# Antibody Fv design review: a YCII-related domain-containing protein

A glutamate on one of the target's helices marks this site, meeting a serine, a leucine and an arginine of the starting antibody. The target is a YCII-related domain-containing protein from Actinomycetes. All structures and binding effects here are a prediction model's plausible estimates, not measurements.

Target sequence: MWIVELAFTAAPERLAARPAHRERLTELHAAGIVRTAGPLADDSGAVIVLDVPGRAAVDEFLAADPYFRVPGVEVCGVREWRPFLG

Starting Fv: VH: QVQLQQSGPRLVRPSQTLSLTCAISGDSNGTLIKIYSWIRQSPSRGLEWLGRTWNDPDWKDDYAVSVKSRITVNPDTSRNQFTLQLNSVTPEDTALYYCARSLYFKFLGNLGFNYWGQGTLVTVSS VL: QSALTQPASVSGSPGQSITISCTGTSSDIGGNDSISWYQQHPDKAPKVLLYEVRRRYSGVSSRFSGSKSGNTASLTISGLQAEDQADYHCSSETSDDLIVFGGGTKLTVL

A model of the two together, with the target as the first chain:
Amino acid sequence: MWIVELAFTAAPERLAARPAHRERLTELHAAGIVRTAGPLADDSGAVIVLDVPGRAAVDEFLAADPYFRVPGVEVCGVREWRPFLG
Amino acid sequence: QVQLQQSGPRLVRPSQTLSLTCAISGDSNGTLIKIYSWIRQSPSRGLEWLGRTWNDPDWKDDYAVSVKSRITVNPDTSRNQFTLQLNSVTPEDTALYYCARSLYFKFLGNLGFNYWGQGTLVTVSS
Amino acid sequence: QSALTQPASVSGSPGQSITISCTGTSSDIGGNDSISWYQQHPDKAPKVLLYEVRRRYSGVSSRFSGSKSGNTASLTISGLQAEDQADYHCSSETSDDLIVFGGGTKLTVL
Repeated sequence: MWIVELAFTAAPERLAARPAHRERLTELHAAGIVRTAGPLADDSGAVIVLDVPGRAAVDEFLAADPYFRVPGVEVCGVREWRPFLG
Repeated sequence: QVQLQQSGPRLVRPSQTLSLTCAISGDSNGTLIKIYSWIRQSPSRGLEWLGRTWNDPDWKDDYAVSVKSRITVNPDTSRNQFTLQLNSVTPEDTALYYCARSLYFKFLGNLGFNYWGQGTLVTVSS
Repeated sequence: QSALTQPASVSGSPGQSITISCTGTSSDIGGNDSISWYQQHPDKAPKVLLYEVRRRYSGVSSRFSGSKSGNTASLTISGLQAEDQADYHCSSETSDDLIVFGGGTKLTVL
């Protein structure tokens, strides 16, 4: 399991790119690749939890979605996580 | 929601070309590689994958050995469609034909056929 | 031989567990994790249950599980229910970028 953390700043490009990004996450959630995802309550960032075999798969996930490179989006954390509950 | 809608004739004469169309709606563009396939089903052969097309970075195709000399799968991106052409049909090509879509994710491979058309029963007969 | 072998039929009573086997070659099954399982009710298109041996699609009950040992992949259905009565198909994407299906298994719930 992997946690991807995003930080947001004000940029119209982020809001323009968000609908397509959310469609991509929805497809990956249906396939069980994205376990869960959502913005922080204050909209300062987001958390995406991935069920993938390793860091290379996380890097492929990040590379495949241009949202992670638009102005106003920063990937501020990529951490392996070993849940014992859920 | 992704939907695959099939169209095409239900009766084809021997030696003619079978042509079917699969229209795709609700499909998102441009993140994961989408693979578009044709699959047929008959009582004698069960499910049989025929071929596929996908874009990475240009259009590619793979065809089952049994039909490779007679089959073409063509994308039509302007209409969000893809087609099957199967040349020189015989009564043994009588089957229920499906289009289907899968996703590809390099470190997990092909994610299976998660969307299917409604099926088109094609009879090859004089 | 790229054909995958499944039993023609399997039966079980409600609440039981059943297993459907899918046997092939080392290139199709043993050395290959691109294995999927589909459920097909009468007069309907197949529906994906599992891919990559055991990864379950969203909305598929956790009663469905997959495994592989040697050249045999297996679908296990626990807590069998009447709506599980259907045909079940396995598939593999081979090293030559070809996709093959098993012959299918008719599951009867008694």

Numbering is sequential along each chain and follows no antibody scheme. The glutamate is target E27, which forms a salt bridge with heavy-chain R101. CDR-H1 lies along its helix, CDR-H3 reaches across to target I33 and E60, and the light chain covers target A30 and A31. Each mutant is built on and compared with the incumbent, the best design so far.

## 1. Light-chain S58->P

Light-chain S58 rests against target A30, and their backbones share a hydrogen bond. S58->P likely makes the binder looser, so the incumbent stays. Proline touches target A30, A31 and G32, but the hydrogen bond disappears. Its lack of a backbone NH probably explains the loss.

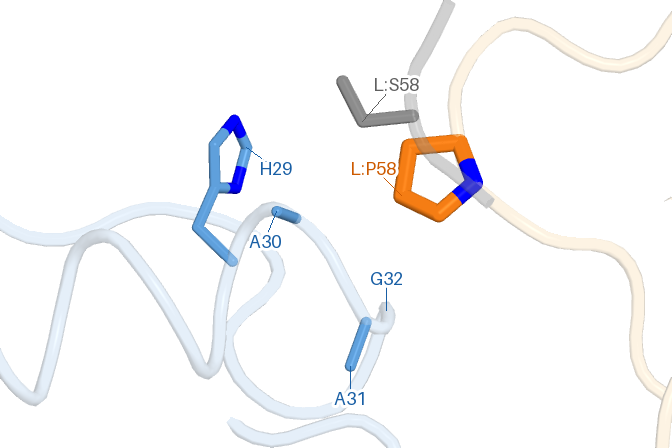
Light-chain S58->P beside target A30, A31 and G32, with the old side chain gray, the new one orange and target residues blue. Here and below, any dashes link polar atoms that lie close in one sampled model; a bond that most other predictions lack is treated as absent in the text.

## 2. Heavy-chain N114->Y

Heavy-chain N114, in CDR-H3, has no stable contact with the target. Were the binder to take on N114->Y, the predicted result would be improved binding, and the change is kept. Tyrosine reaches target A30, while heavy-chain T31 and L32 pick up target A64. The ring plausibly covers surface beyond asparagine's reach.

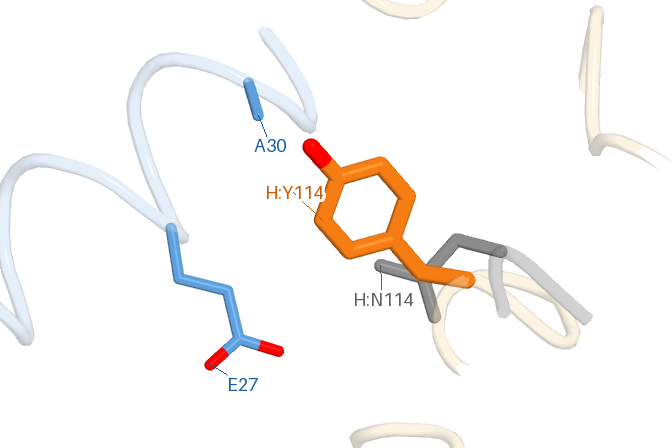
Heavy-chain N114->Y beside target E27 and A30.

## 3. Heavy-chain S28->Y

In the incumbent, heavy-chain S28 of CDR-H1 no longer holds its starting contacts. The S28->Y mutant shows better predicted binding and becomes the incumbent. Tyrosine lies against target E23, R24 and E27 and hydrogen-bonds to E27. It probably suits these long charged residues by covering their carbon stems while offering a polar tip.

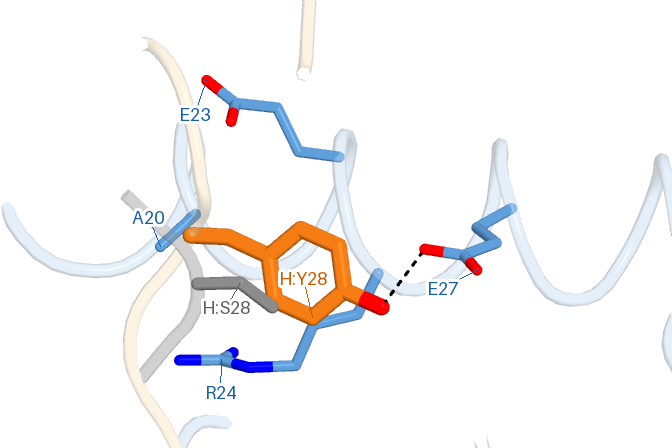
Heavy-chain S28->Y beside target E23, R24 and E27.

## 4. Heavy-chain Y104->F and L108->D

In CDR-H3, heavy-chain Y104 grazes target E60, and heavy-chain L108 sits on target I33 and P53. Under these changes, computed affinity moves sharply downward, and neither is kept. Phenylalanine finds no lasting contact, and aspartate only skims the leucine's former partners. A charge facing this nonpolar patch is the likelier cause, though the changes are not separated.

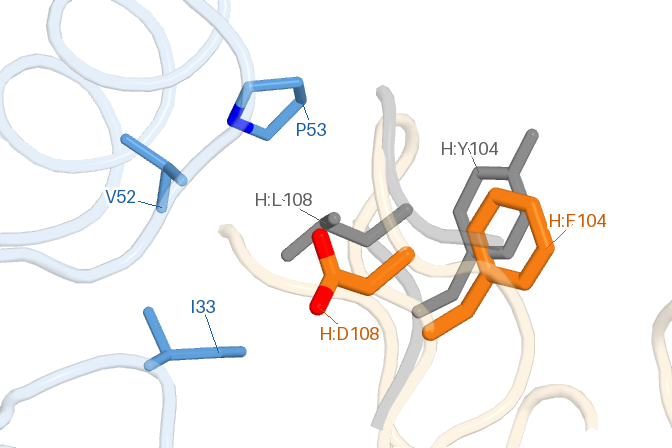
Heavy-chain L108->D and Y104->F with target I33, V52 and P53.

## 5. Heavy-chain Y114->A and light-chain Y57->I

Heavy-chain Y114 leans on target E27 and A30, and light-chain Y57 on target A30 and A31. In brief, the prediction for this pair is much worse, so both tyrosines stay. Alanine loses contact, and isoleucine retains only target A31. Uncovering target A30 from both chains may explain the drop, with each change's share unknown.

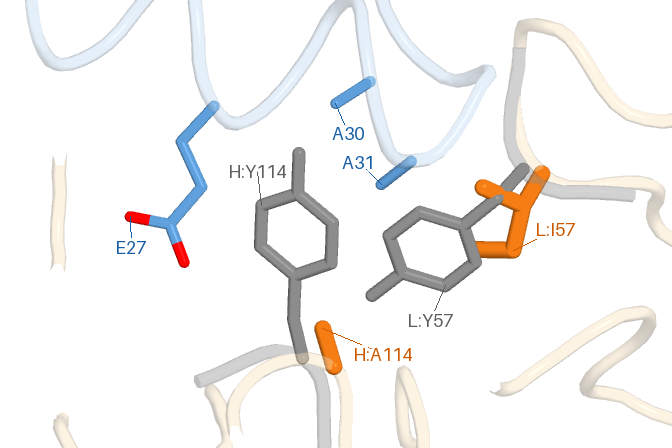
Light-chain Y57->I and heavy-chain Y114->A with target E27, A30 and A31.

## 6. Heavy-chain G30->Q

Heavy-chain G30, in CDR-H1, brushes target R24 and P66. G30->Q likely makes a looser binder and is dropped. Glutamine hardly reaches target R24, and heavy-chain Y28 loses its hold on target R24 and E27. A side chain here may reshape the loop.

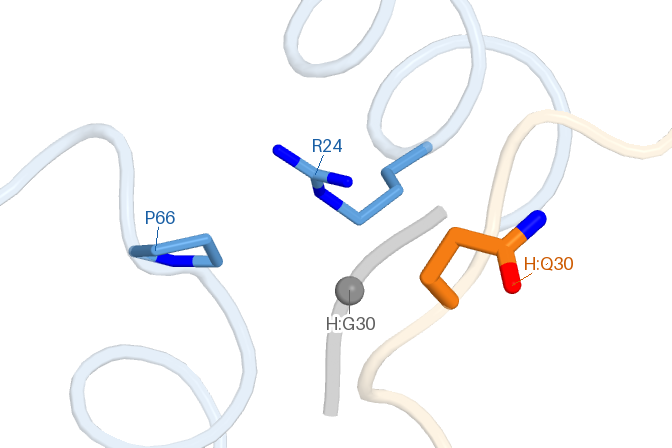
Heavy-chain G30->Q beside target R24 and P66.

## 7. Heavy-chain F105->L and K106->E

In CDR-H3, heavy-chain F105 contacts target L28, E60 and F61, while the backbone of heavy-chain K106 hydrogen-bonds to target E60. Were the binder to take on both changes, a large loss of binding would be expected, so the incumbent stands. Leucine reaches only target E60, and the new glutamate keeps the backbone bond but brings like charge beside it. Lost packing and repulsion could both contribute.

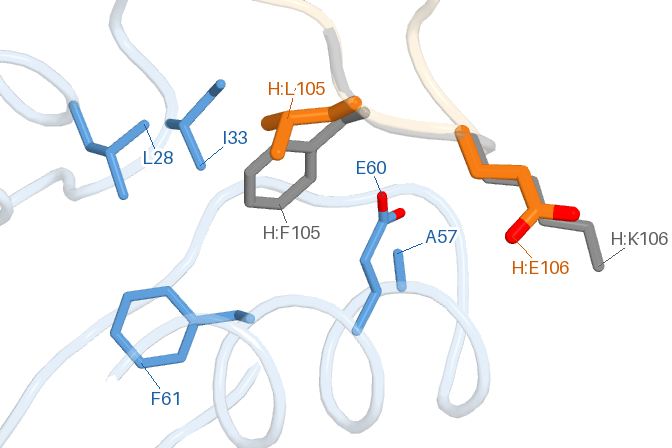
Heavy-chain F105->L and K106->E with target L28, E60 and F61.

## 8. Heavy-chain T31->G and L108->I

Heavy-chain T31 hydrogen-bonds to the target backbone at A63 and A64, and heavy-chain L108 covers target I33 and P53. This mutant shows better modelled binding, and both changes carry forward. Isoleucine meets target I33, V52 and A57. The new glycine makes only glancing contact, but neighboring heavy-chain G30 gains a backbone hydrogen bond to target R24. A closer nonpolar fit, a freer CDR-H1 or both may be responsible.

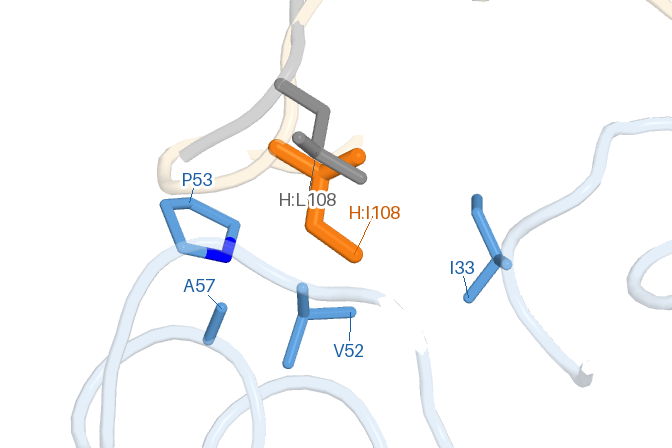
Heavy-chain L108->I beside target I33, V52, P53 and A57.

## 9. Heavy-chain G30->S

Heavy-chain G30 now bonds through its backbone to target R24. Under G30->S, predicted affinity moves downward, and glycine stays. Serine lacks that bond and only grazes target R24 and A64, while heavy-chain L32 also leaves target R24. As with glutamine, the loop seems to prefer glycine's small size or flexibility.

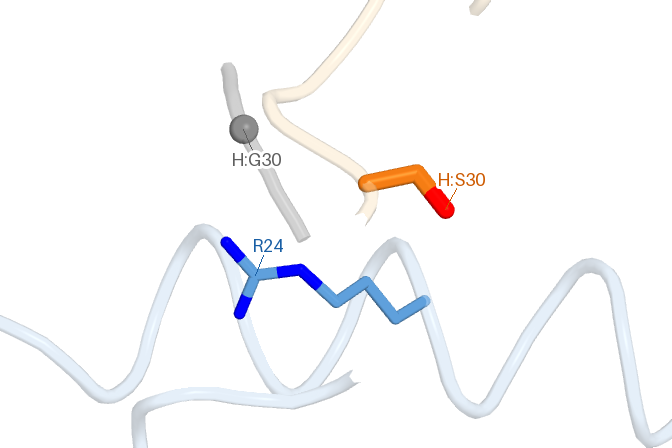
Heavy-chain G30->S beside target R24.

## 10. Heavy-chain Y28->S and G30->S

Heavy-chain Y28 covers target A20, E23 and R24 and hydrogen-bonds to target E27, while heavy-chain G30 bonds to target R24. In a word, the prediction is worse, and neither change is kept. The serines preserve both hydrogen bonds, but the ring's packing is gone. Those bonds alone therefore seem insufficient, although the cost cannot be assigned to either change.

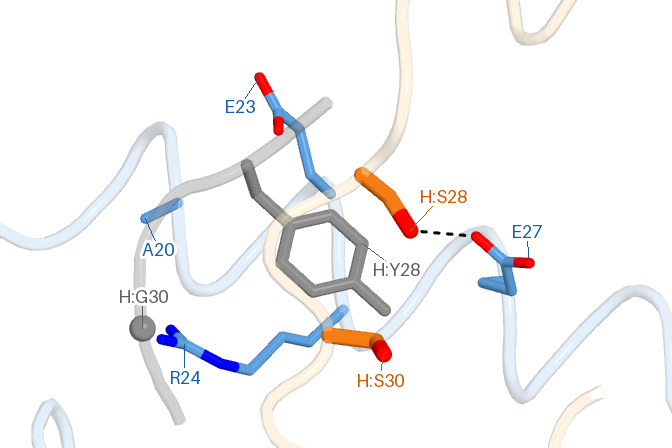
Heavy-chain Y28->S and G30->S with target A20, E23, R24 and E27.

## 11. Heavy-chain F107->L

Heavy-chain F107, in CDR-H3, lies over target A56, A57 and E60, its backbone bonded to the last. F107->L likely makes the binder neither tighter nor looser, so the incumbent remains. Leucine keeps both alanine contacts and the backbone bond, suggesting that this surface does not require a ring.

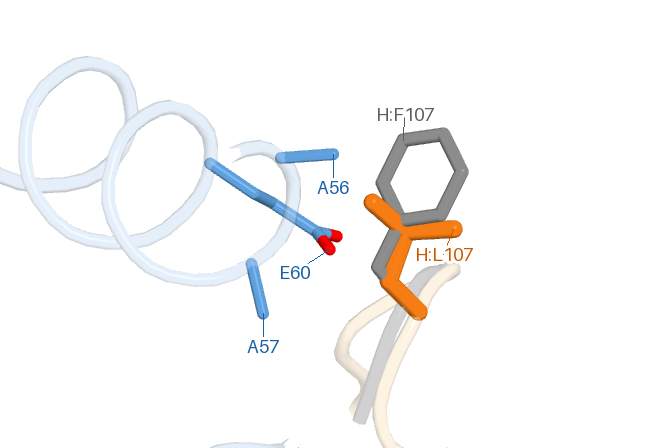
Heavy-chain F107->L beside target A56, A57 and E60.

## 12. Heavy-chain F105->W and light-chain Y51->K

Heavy-chain F105 touches target L28 and E60. Light-chain Y51, a framework residue, rests on target A31 and hydrogen-bonds to its backbone. Taking on both changes would bring a large predicted loss of binding, so both are dropped. Tryptophan contacts target I33, V52, A57, E60 and F61 but leaves L28, and lysine scarcely reaches target A31. CDR-H1 also loses contacts with target R24. Either the missing tyrosine or the bulkier ring could outweigh the added contacts.

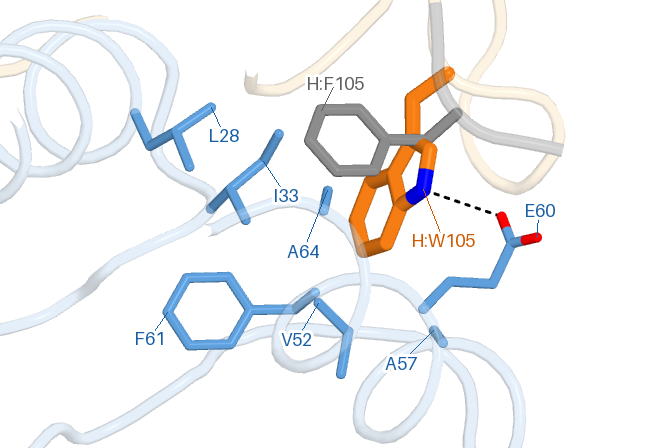
Heavy-chain F105->W with target L28, I33, V52, A57, E60 and F61.

## 13. Heavy-chain L103->W

Heavy-chain L103, in CDR-H3, sits against target E27. The L103->W mutant shows poorer computed binding and is set aside. Tryptophan keeps that contact, but CDR-H1 rearranges, gaining some contacts while heavy-chain G30 and L32 release target R24. The extra bulk may displace this nearby loop.

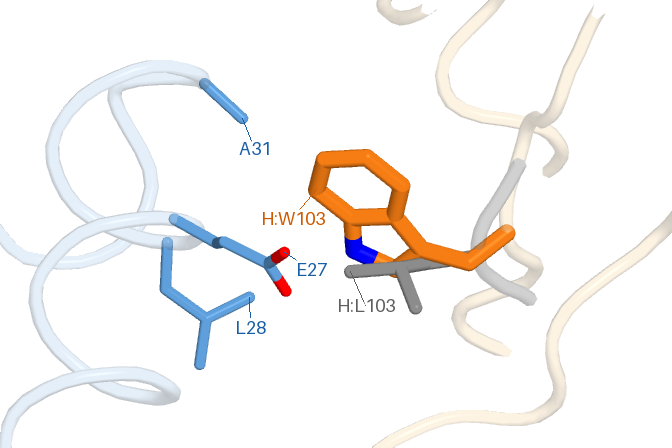
Heavy-chain L103->W beside target E27, L28 and A31.

## 14. Heavy-chain Y28->S and light-chain Y57->W

Heavy-chain Y28 engages target A20, E23, R24 and E27, and light-chain Y57 covers target A30 and A31. Under this pair, expected affinity falls steeply, and the incumbent holds. Tryptophan keeps both alanine contacts, but serine only brushes target E23 and R24, and other CDR-H1 contacts lapse. A loosened CDR-H1 is a plausible cause, though tryptophan may add to the cost.

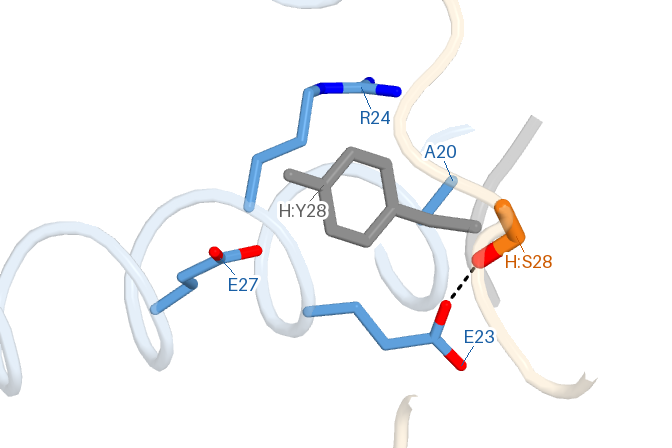
Heavy-chain Y28->S beside target A20, E23, R24 and E27.

## 15. Heavy-chain G31->D

Heavy-chain G31 lightly touches target R24, A64 and P66. In a word, the prediction for G31->D is neutral, and glycine is retained. Aspartate forms a salt bridge with target R69 and meets target A64 through packing and a backbone hydrogen bond. Heavy-chain G30 loses target R24 and heavy-chain L32 loses target L28, which may cancel the gains.

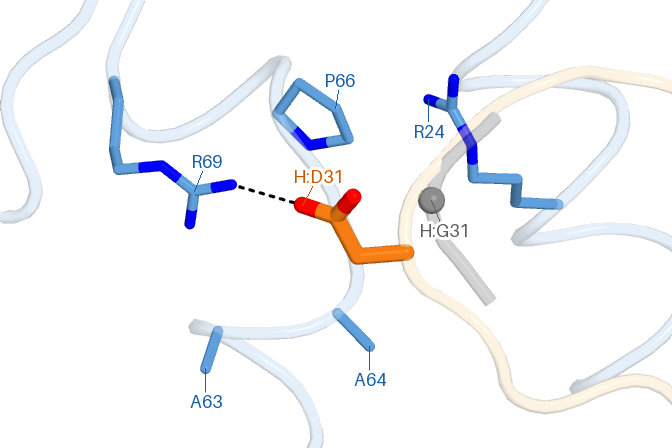
Heavy-chain G31->D beside target R24, A64, P66 and R69.

## 16. Heavy-chain F105->R

Heavy-chain F105 spans target L28 and E60. F105->R likely makes the binder looser and is not kept. Arginine forms a salt bridge with target E60 and hydrogen-bonds to its backbone, but gives up target L28. The charge pair apparently cannot replace the phenyl ring's fit between the helices.

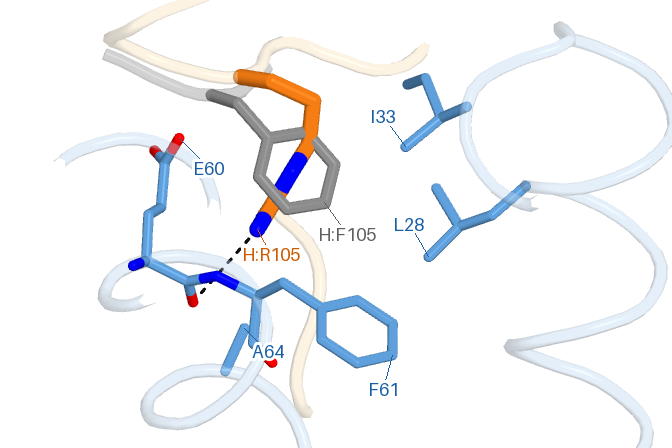
Heavy-chain F105->R beside target L28, I33, E60 and F61.

## The resulting design

Mutant 8 is the best overall, with far better predicted binding than the start and a confidently modelled interface. It carries heavy-chain S28->Y, T31->G, L108->I and N114->Y.

Final Fv: VH: QVQLQQSGPRLVRPSQTLSLTCAISGDYNGGLIKIYSWIRQSPSRGLEWLGRTWNDPDWKDDYAVSVKSRITVNPDTSRNQFTLQLNSVTPEDTALYYCARSLYFKFIGNLGFYYWGQGTLVTVSS VL: QSALTQPASVSGSPGQSITISCTGTSSDIGGNDSISWYQQHPDKAPKVLLYEVRRRYSGVSSRFSGSKSGNTASLTISGLQAEDQADYHCSSETSDDLIVFGGGTKLTVL

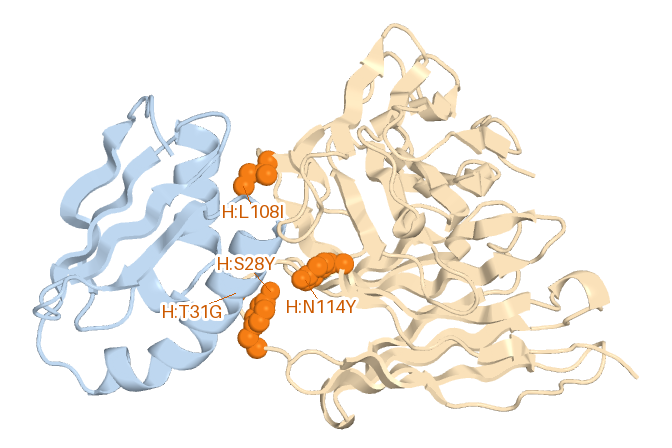
The whole final complex, with the target pale blue, the binder pale orange and side chains that differ from the start as orange spheres.

## What this target wants

The predictions favor tyrosines at heavy-chain 28 and 114, each supported by a single change. They cover the target's E27 helix alongside heavy-chain R101 and L103. Glycine is preferred at heavy-chain 30, whereas heavy-chain 31 accepts glycine or aspartate.

In CDR-H3, the predictions favor fitted nonpolar side chains: phenylalanine at heavy-chain 105, phenylalanine or leucine at 107, and isoleucine at 108, though the last appears only together with heavy-chain T31->G. The loop's backbone supplies the hydrogen bonds to target E60. Around target A30 and A31, the favored arrangement keeps the backbone bond of light-chain S58 and, on evidence from paired changes only, light-chain Y51 and Y57.

The predictions argue against proline at light-chain 58, tryptophan at heavy-chain 103 and arginine at heavy-chain 105, and less certainly against acidic residues at heavy-chain 106 and 108. Added bulk or a new salt bridge is not expected to help when it costs existing contacts.